# Side-chain swaps in a nanobody against a clostridial protein

The target is a nucleotidyltransferase domain-containing protein from Clostridia.

Target sequence: MSKVPEWKPSEDFIREYVRRVKEKEERLAARKKAALEKARAVAELLKKKYGAEKVMLYGSLAGWSRFHERSDIDIMVWGFKGDFWRMQVEVEETAFPFECSVVCEEAHNS

Starting nanobody, numbered sequentially along the chain: EVQLLESGGGLVQPGGSLRLSCAASGFTFSDYAMSWVRQAPGKGPEWVSGILRLRGRTYYADSVKGRFTISRDNSKNTLYLQMNSLRAEDTAVYYCARFTLGADSSPDEYRGQGTLVTVSS

The predicted pose of the binder on its target:
């Protein structure tokens, strides 16, 4: 049975490490909150202007996977009506600065 | 001061290829969605393809899917349309367009003067 020498980082290193982890967690929580606000605005746009009957979040923002610093807004829509290109441009402007992917469900449930 | 200058049009045989370019100036190119619109002789304008500004997501009219490829180079303020497997029905003036959103009315599109593509045997 071999002994391994104990090694410990300095108190200053540990303190800075913990501070950085907490700051990152706070930034991610704030980012997630902002992304949810934008997702609600996109859903409202899709319902009011483009006739959407149902709008659903999916992906990391909906909790299907880990939400991280580069996570996008993923939205599925049913009953979409109107100009698809105009909708994609309006969604991008509404979701800024987040990237937002809108998928029309018809292709899945035909 | 906004300018969109299309180029690359010409006469090509069916099945041929052309690459259109659109040089943009007078605005921050990377802040805008961009599109190609074409107008065949005696017909109304037809949206062909679009590219979004953030991750460059692309969209195509059904009539050109699989044959045309839109792209942009934000460092050169240039929009492109690679057109392959050209057909006679692709004959049109092709316009580069910047898409601008109005308050709650029709979008305000800024278009250049266009470049003529003629596909003929």
């Amino acid at each position: 049975m071999s002994k391994v020498p104990e090694w410990k980082p300095s108190e200053d290193f540990i303190r800075e490490y913990v501070r950085r982890v907490k700051e990152k967690e706070e930034r991610l929580a704030a980012r997630k909150k902002a992304a949810l606000e934008k997702a609600r605005a996109v859903a409202e746009l899709l319902k009011k202007k483009y006739g959407a009957e149902k709008v659903m979040l999916y992906g990391s923002l909906a909790g299907w996977s880990r939400f991280h610093e580069r996570s996008d807004i993923d939205i599925m829509v049913w009953g979409f009506k109107g100009d698809f290109w105009r909708m994609q441009v309006e969604v991008e402007e509404t979701a800024f600065p987040f990237e937002c992917s809108v998928v029309c469900e018809e292709a899945h449930n035909s | 001061e906004v300018q969109l200058l299309e180029s690359g049009g010409g006469l090509v045989q069916p099945g041929g290829s052309l690459r259109l370019s659109c040089a943009a100036s007078g605005f921050t190119f990377s802040d805008y969605a961009m599109s190609w619109v074409r107008q065949a002789p005696g017909k109304g304008p037809e949206w062909v393809s679009g590219i979004l500004r953030l991750r460059g997501r692309t969209y195509y009219a059904d009539s050109v899917k699989g044959r045309f490829t839109i792209s942009r180079d934000n460092s050169k303020n240039t929009l492109y349309l690679q057109m392959n497997s050209l057909r006679a029905e692709d004959t049109a003036v092709y316009y580069c367009a910047r898409f601008t959103l109005g308050a709650d009315s029709s979008p305000d599109e800024y278009r250049g003067q266009g470049t003529l593509v003629t596909v003929s045997s």

All structures and binding effects here are computed, not measured.

## 1. What does G50->I do in the binder's CDR2?

Predicted affinity is far lower, and the starting nanobody remains the working design. G50 only grazes target W85, and with isoleucine the binder cannot be placed reliably. There is probably too little room beside the tryptophan for a branched side chain.

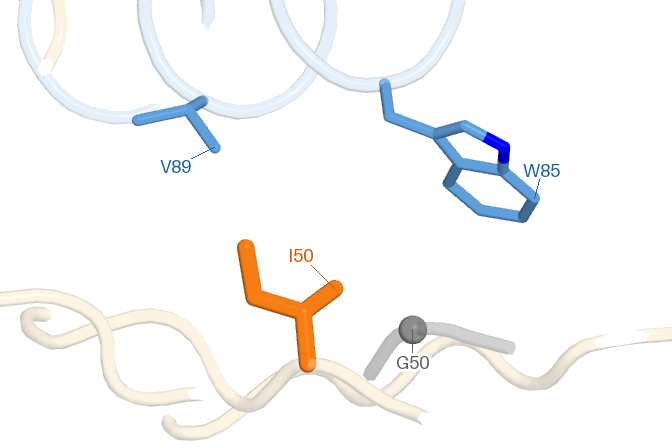
G50->I near target W85 and V89, with the old side chain gray, the new one orange and target residues blue. Each close-up shows one of several predicted models, with close polar atoms joined by dashes; some don't hold up in repeat predictions, and the text doesn't count them.

## 2. How does Y59->G in CDR2 fare?

This design is a poorer predicted binder and is set aside. Y59 rests against target F84, W85 and Q88 and hydrogen-bonds to Q88. Glycine has neither the ring nor the hydroxyl, which likely explains the loss, though there is no dependable model of this complex.

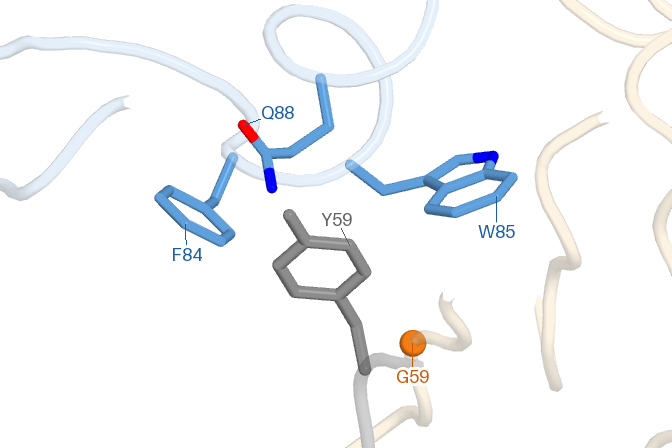
Y59->G beside target F84, W85 and Q88.

## 3. What follows from S106->G in CDR3?

The swap is predicted to be advantageous and enters the working design. S106 only brushes target R86, whereas G106 hydrogen-bonds to it through the backbone. Elsewhere, binder R57 gains packing against target E99, and binder L52 loses contact with target Q88. Glycine's flexibility may help the loop approach R86 in this particular design.

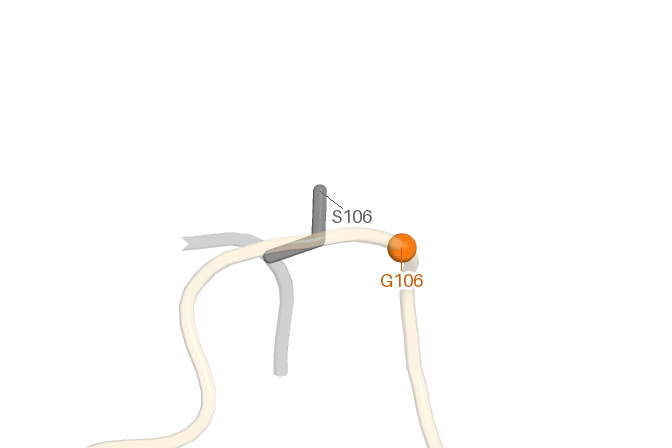
S106->G, with the old binder overlaid on the new pose and no target residue near enough to draw.

## 4. What about G106->Q at the same position?

Predicted affinity is lower, so G106 stays. The backbone bond to target R86 disappears, and glutamine finds no lasting partner. Binder R57 also loses its hydrogen bond to the backbone of target C100. A long side chain here may shift how the binder sits.

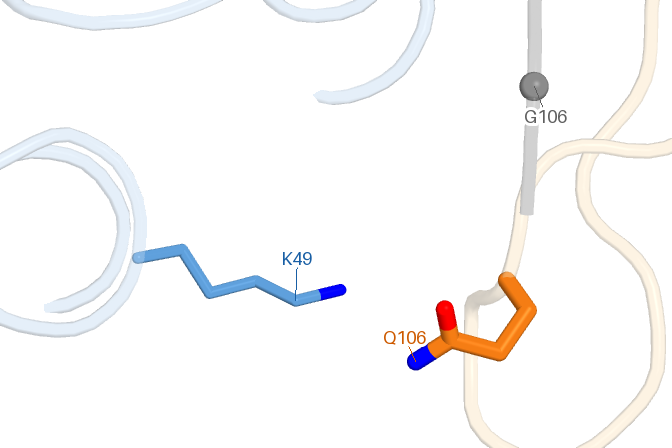
G106->Q near target K49, with the old binder overlaid on the new pose.

## 5. How does L52->T in CDR2 affect binding?

The result is a better predicted binder, and T52 is carried forward. Like leucine, threonine lies against W85, V89 and E92 on the target helix, but it adds a hydrogen bond to E92. A compact side chain with a hydroxyl seems to suit this border between nonpolar and acidic surface.

Nearby, binder L54 gains packing against target E93, and binder R55 against target E92. Binder R53 gives up its backbone bond to target E92, and binder R57 its contact with target S101.

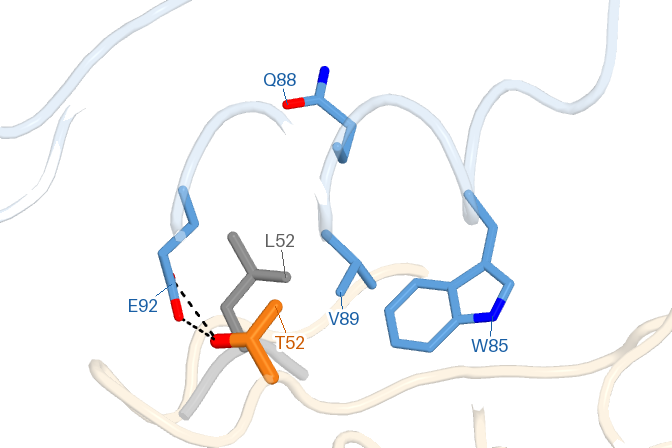
L52->T among target W85, Q88, V89 and E92.

## 6. What happens with L54->M in CDR2?

The swap is predicted to be damaging, and L54 is kept. Both residues make a backbone hydrogen bond to target E92 and touch target E92, E93 and F96, so the contacts do not explain the difference.

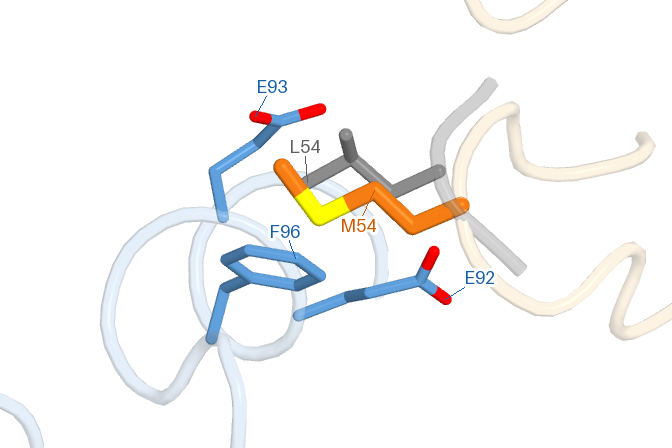
L54->M beside target E92, E93 and F96.

## 7. What do T52->A and G56->E do together in CDR2?

Predicted affinity is much lower, and neither swap is adopted. Alanine lacks the hydroxyl that T52 offers target E92. G56 has no persistent contact, but glutamate there adds negative charge to a loop facing acidic target residues. Either change could be responsible, and the pair yields no reliable pose to inspect.

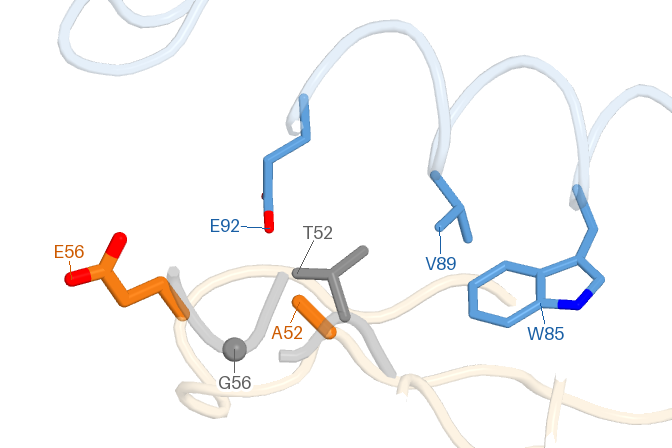
T52->A and G56->E overlaid on the earlier design's pose, with target W85, V89 and E92.

## 8. What does G106->S do now that T52 is present?

Predicted affinity is about the same, and the working design keeps G106. Serine trades the backbone bond to target R86 for a glancing contact, while binder R53 gains packing against target E93. Glycine's earlier advantage over serine therefore appears to depend on the rest of the interface.

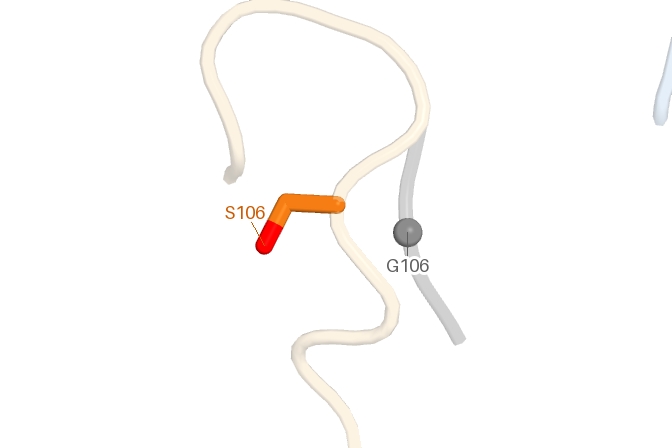
G106->S, with the old binder overlaid on the new pose and no target residue within drawing range.

## 9. How do R55->H in CDR2 and E109->D in CDR3 fare as a pair?

Predicted affinity is higher, and both swaps join the working design. H55 keeps arginine's backbone bond to target E92 and its packing against E92 and E99, and adds contact with target F96. It gives up a hydrogen bond to the backbone of target P97, and binder positions 55 and 57 both lose their salt bridges to target E99.

E109 has no regular partner, whereas the shorter D109 forms a salt bridge with target R86. The new ring contact and the new charge pair are both plausible contributors, but neither swap is tested alone.

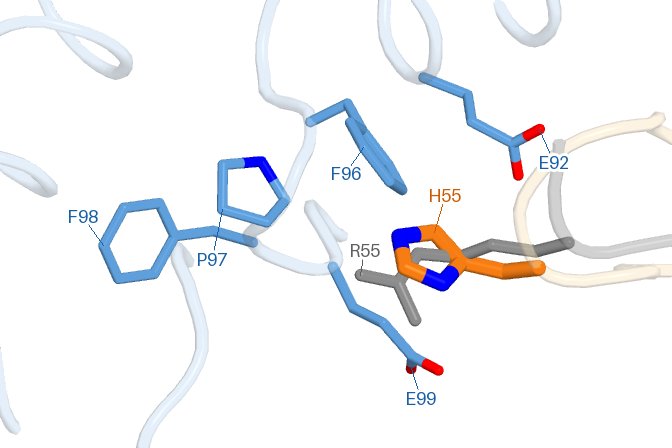
R55->H beside target E92, F96, P97, F98 and E99.

## 10. What is the effect of S35->W in CDR1?

This is a far poorer predicted binder, so S35 remains. Both serine and tryptophan touch target W85, and binder L101 even gains contact with target E93. The contacts leave the drop unexplained, though a large ring in a serine-sized space may cause strain.

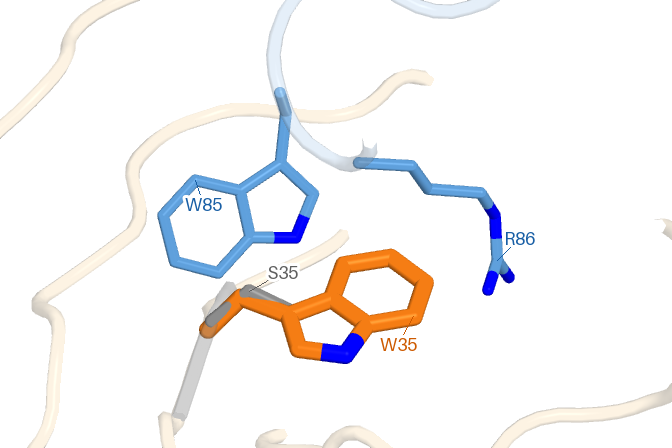
S35->W near target W85 and R86.

## 11. Does T100->N in CDR3 change predicted binding?

The swap is predicted to be tolerated, with no clear gain, and T100 stays. Either residue hydrogen-bonds to target R86 through its backbone, which may be why exchanging these small polar side chains matters little. Binder L101 picks up contact with target E93, without evident benefit.

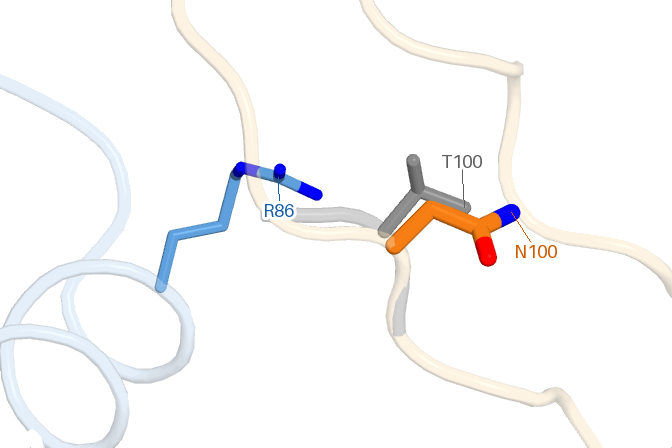
T100->N beside target R86.

## 12. What comes of R57->Y in CDR2?

Predicted affinity is essentially unchanged, so R57 is retained. Arginine hydrogen-bonds to the backbone of target C100, while tyrosine lies against target E99 and hydrogen-bonds to that residue instead. Binder T52 also gains contact with target V89. One set of interactions seems to offset the other.

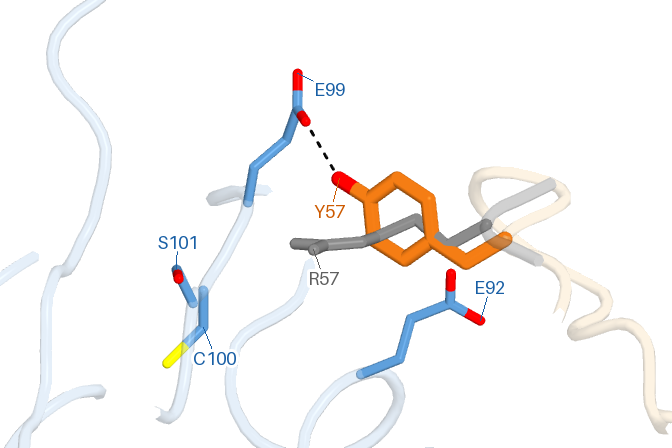
R57->Y near target E92, E99, C100 and S101.

## 13. How does T52->Y in CDR2 compare?

The swap is predicted to be severely damaging and is dropped. Threonine touches target W85 and E92 and hydrogen-bonds to E92. Tyrosine instead lies against target V89, E92 and E93 and bonds to E93.

Binder L54 loses its backbone bond to target E92 and its packing against E92 and E93. New salt bridges from binder R57 to target E92 and E99 do not compensate, nor does a hydrogen bond from binder Y59 to target E92. The large ring probably displaces the loop from its seat on the helix.

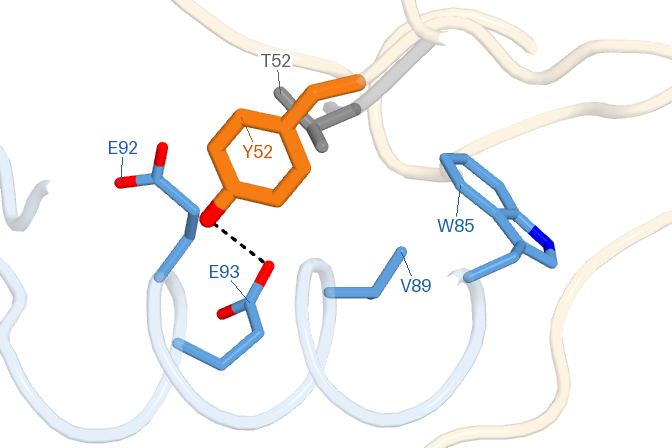
T52->Y among target W85, V89, E92 and E93.

## 14. What happens when M34->R in CDR1 accompanies F99->E in CDR3?

The pair makes a poorer predicted binder and is not kept. Position 34 has only marginal contact with target W85 either way. F99 lies against target R86 and V89, whereas its replacement forms a salt bridge with R86 and both touches and hydrogen-bonds to target W85. The cost could come from losing aromatic packing, or from putting a charge at position 34, which usually faces the nanobody's core.

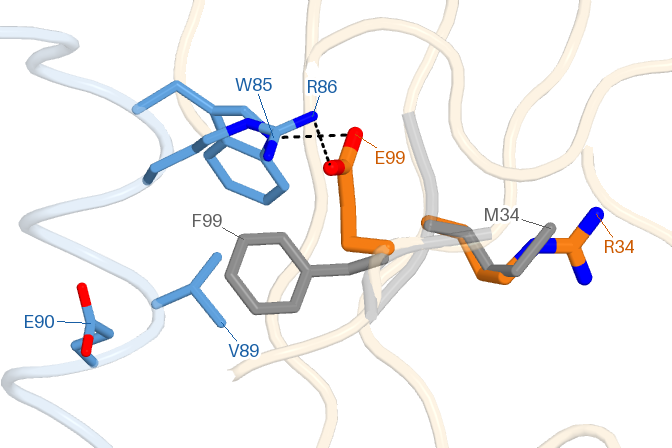
F99->E and M34->R with target W85, R86, V89 and E90.

## 15. What does A33->W do in CDR1?

Predicted affinity is far lower, and A33 stays. Tryptophan keeps alanine's contacts with target W85 and V89, reaches target E93 and hydrogen-bonds to target E92. Binder L101 also gains contact with target V89. However, target R86 loses both its bond to the binder's T100 backbone and its salt bridge with binder D109. The added bulk may pry that part of CDR3 away.

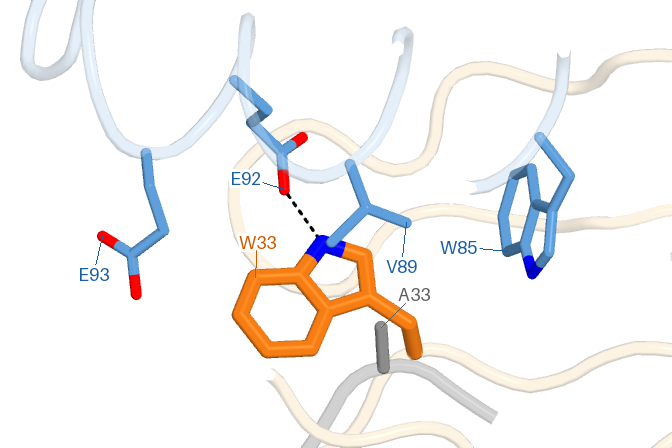
A33->W among target W85, V89, E92 and E93.

## 16. How does F99->W in CDR3 turn out?

This swap is predicted to be damaging, so F99 is retained. Tryptophan preserves the packing against target R86 and V89 and extends it to E90, while binder L101 gains contact with target E93. Yet the backbone bond from binder T100 to target R86 is lost, suggesting that the larger ring disturbs the loop's fit.

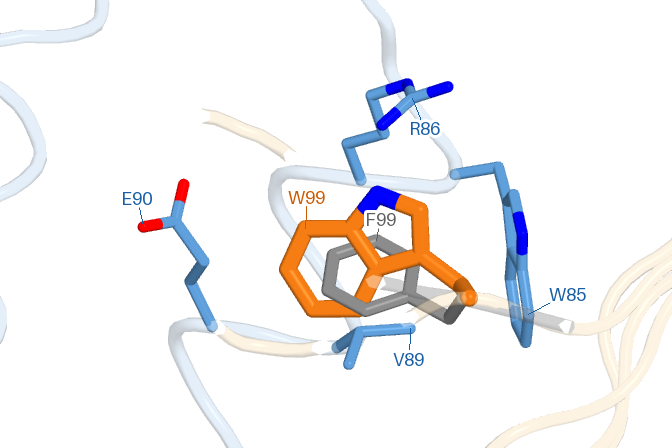
F99->W beside target W85, R86, V89 and E90.

## 17. What is the effect of A33->S in CDR1?

Serine is predicted to be tolerated, leaving binding about level, and the working design keeps A33. Both residues sit against target W85 and V89. Taken with the tryptophan result, this suggests that small size matters more here than polarity.

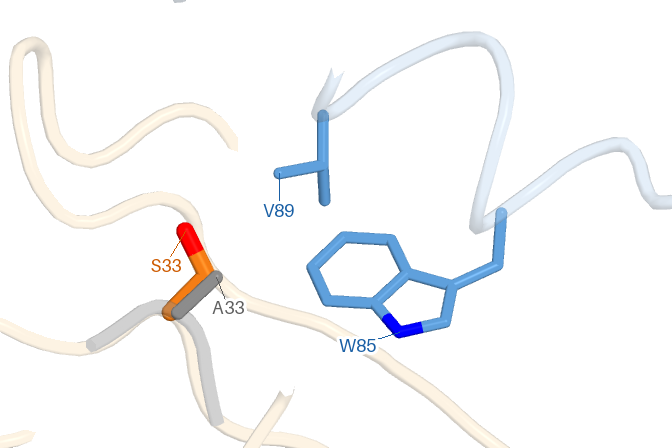
A33->S beside target W85 and V89.

## The resulting design and what the target wants

The best design of the series is design 9, which carries L52->T, R55->H, S106->G and E109->D. It is a far better predicted binder than the start, and its interface is modelled with moderate confidence.

Final sequence: EVQLLESGGGLVQPGGSLRLSCAASGFTFSDYAMSWVRQAPGKGPEWVSGITRLHGRTYYADSVKGRFTISRDNSKNTLYLQMNSLRAEDTAVYYCARFTLGADSGPDDYRGQGTLVTVSS

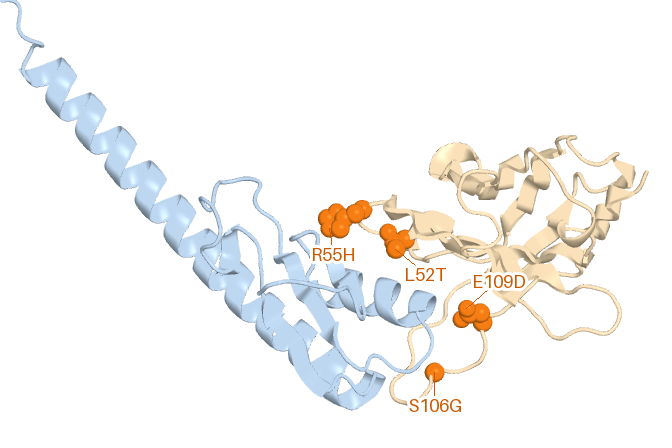
The whole final complex, with the target pale blue, the binder pale orange and side chains that differ from the start as orange spheres.

The predictions favor a binder that leaves room for W85 and V89 on the target helix. That means small residues: alanine or serine at binder position 33, serine at 35 and glycine at 50. Aromatic residues supply the surrounding packing, with framework W47 against target W85, binder Y59 against target F84, W85 and Q88, and binder F99 against target R86 and V89.

Around target E92, the models favor a compact hydrogen-bonding threonine at binder position 52. They also favor leucine at 54 and histidine at 55, which both bond to E92 through their backbones and touch target F96. Binder R53 supplies a positive charge for target E93, while position 57 accepts arginine or tyrosine. Target R86 is held by the binder's backbone at 100 and by the acidic D109, although the benefit of D109 cannot be separated from that of H55. Glycine or serine serves at binder position 106 once T52 is present.

The predictions argue most strongly against bulk at binder positions 33, 35, 50 and 52, and against combining A52 with E56. They also disfavor removing the binder's Y59 ring, or introducing M54, W99, Q106 or the pair of R34 and E99. Extra contacts alone are a poor guide on this target, where the modelled advantage goes to side chains that fit while preserving their neighbors' bonds to target E92 and R86.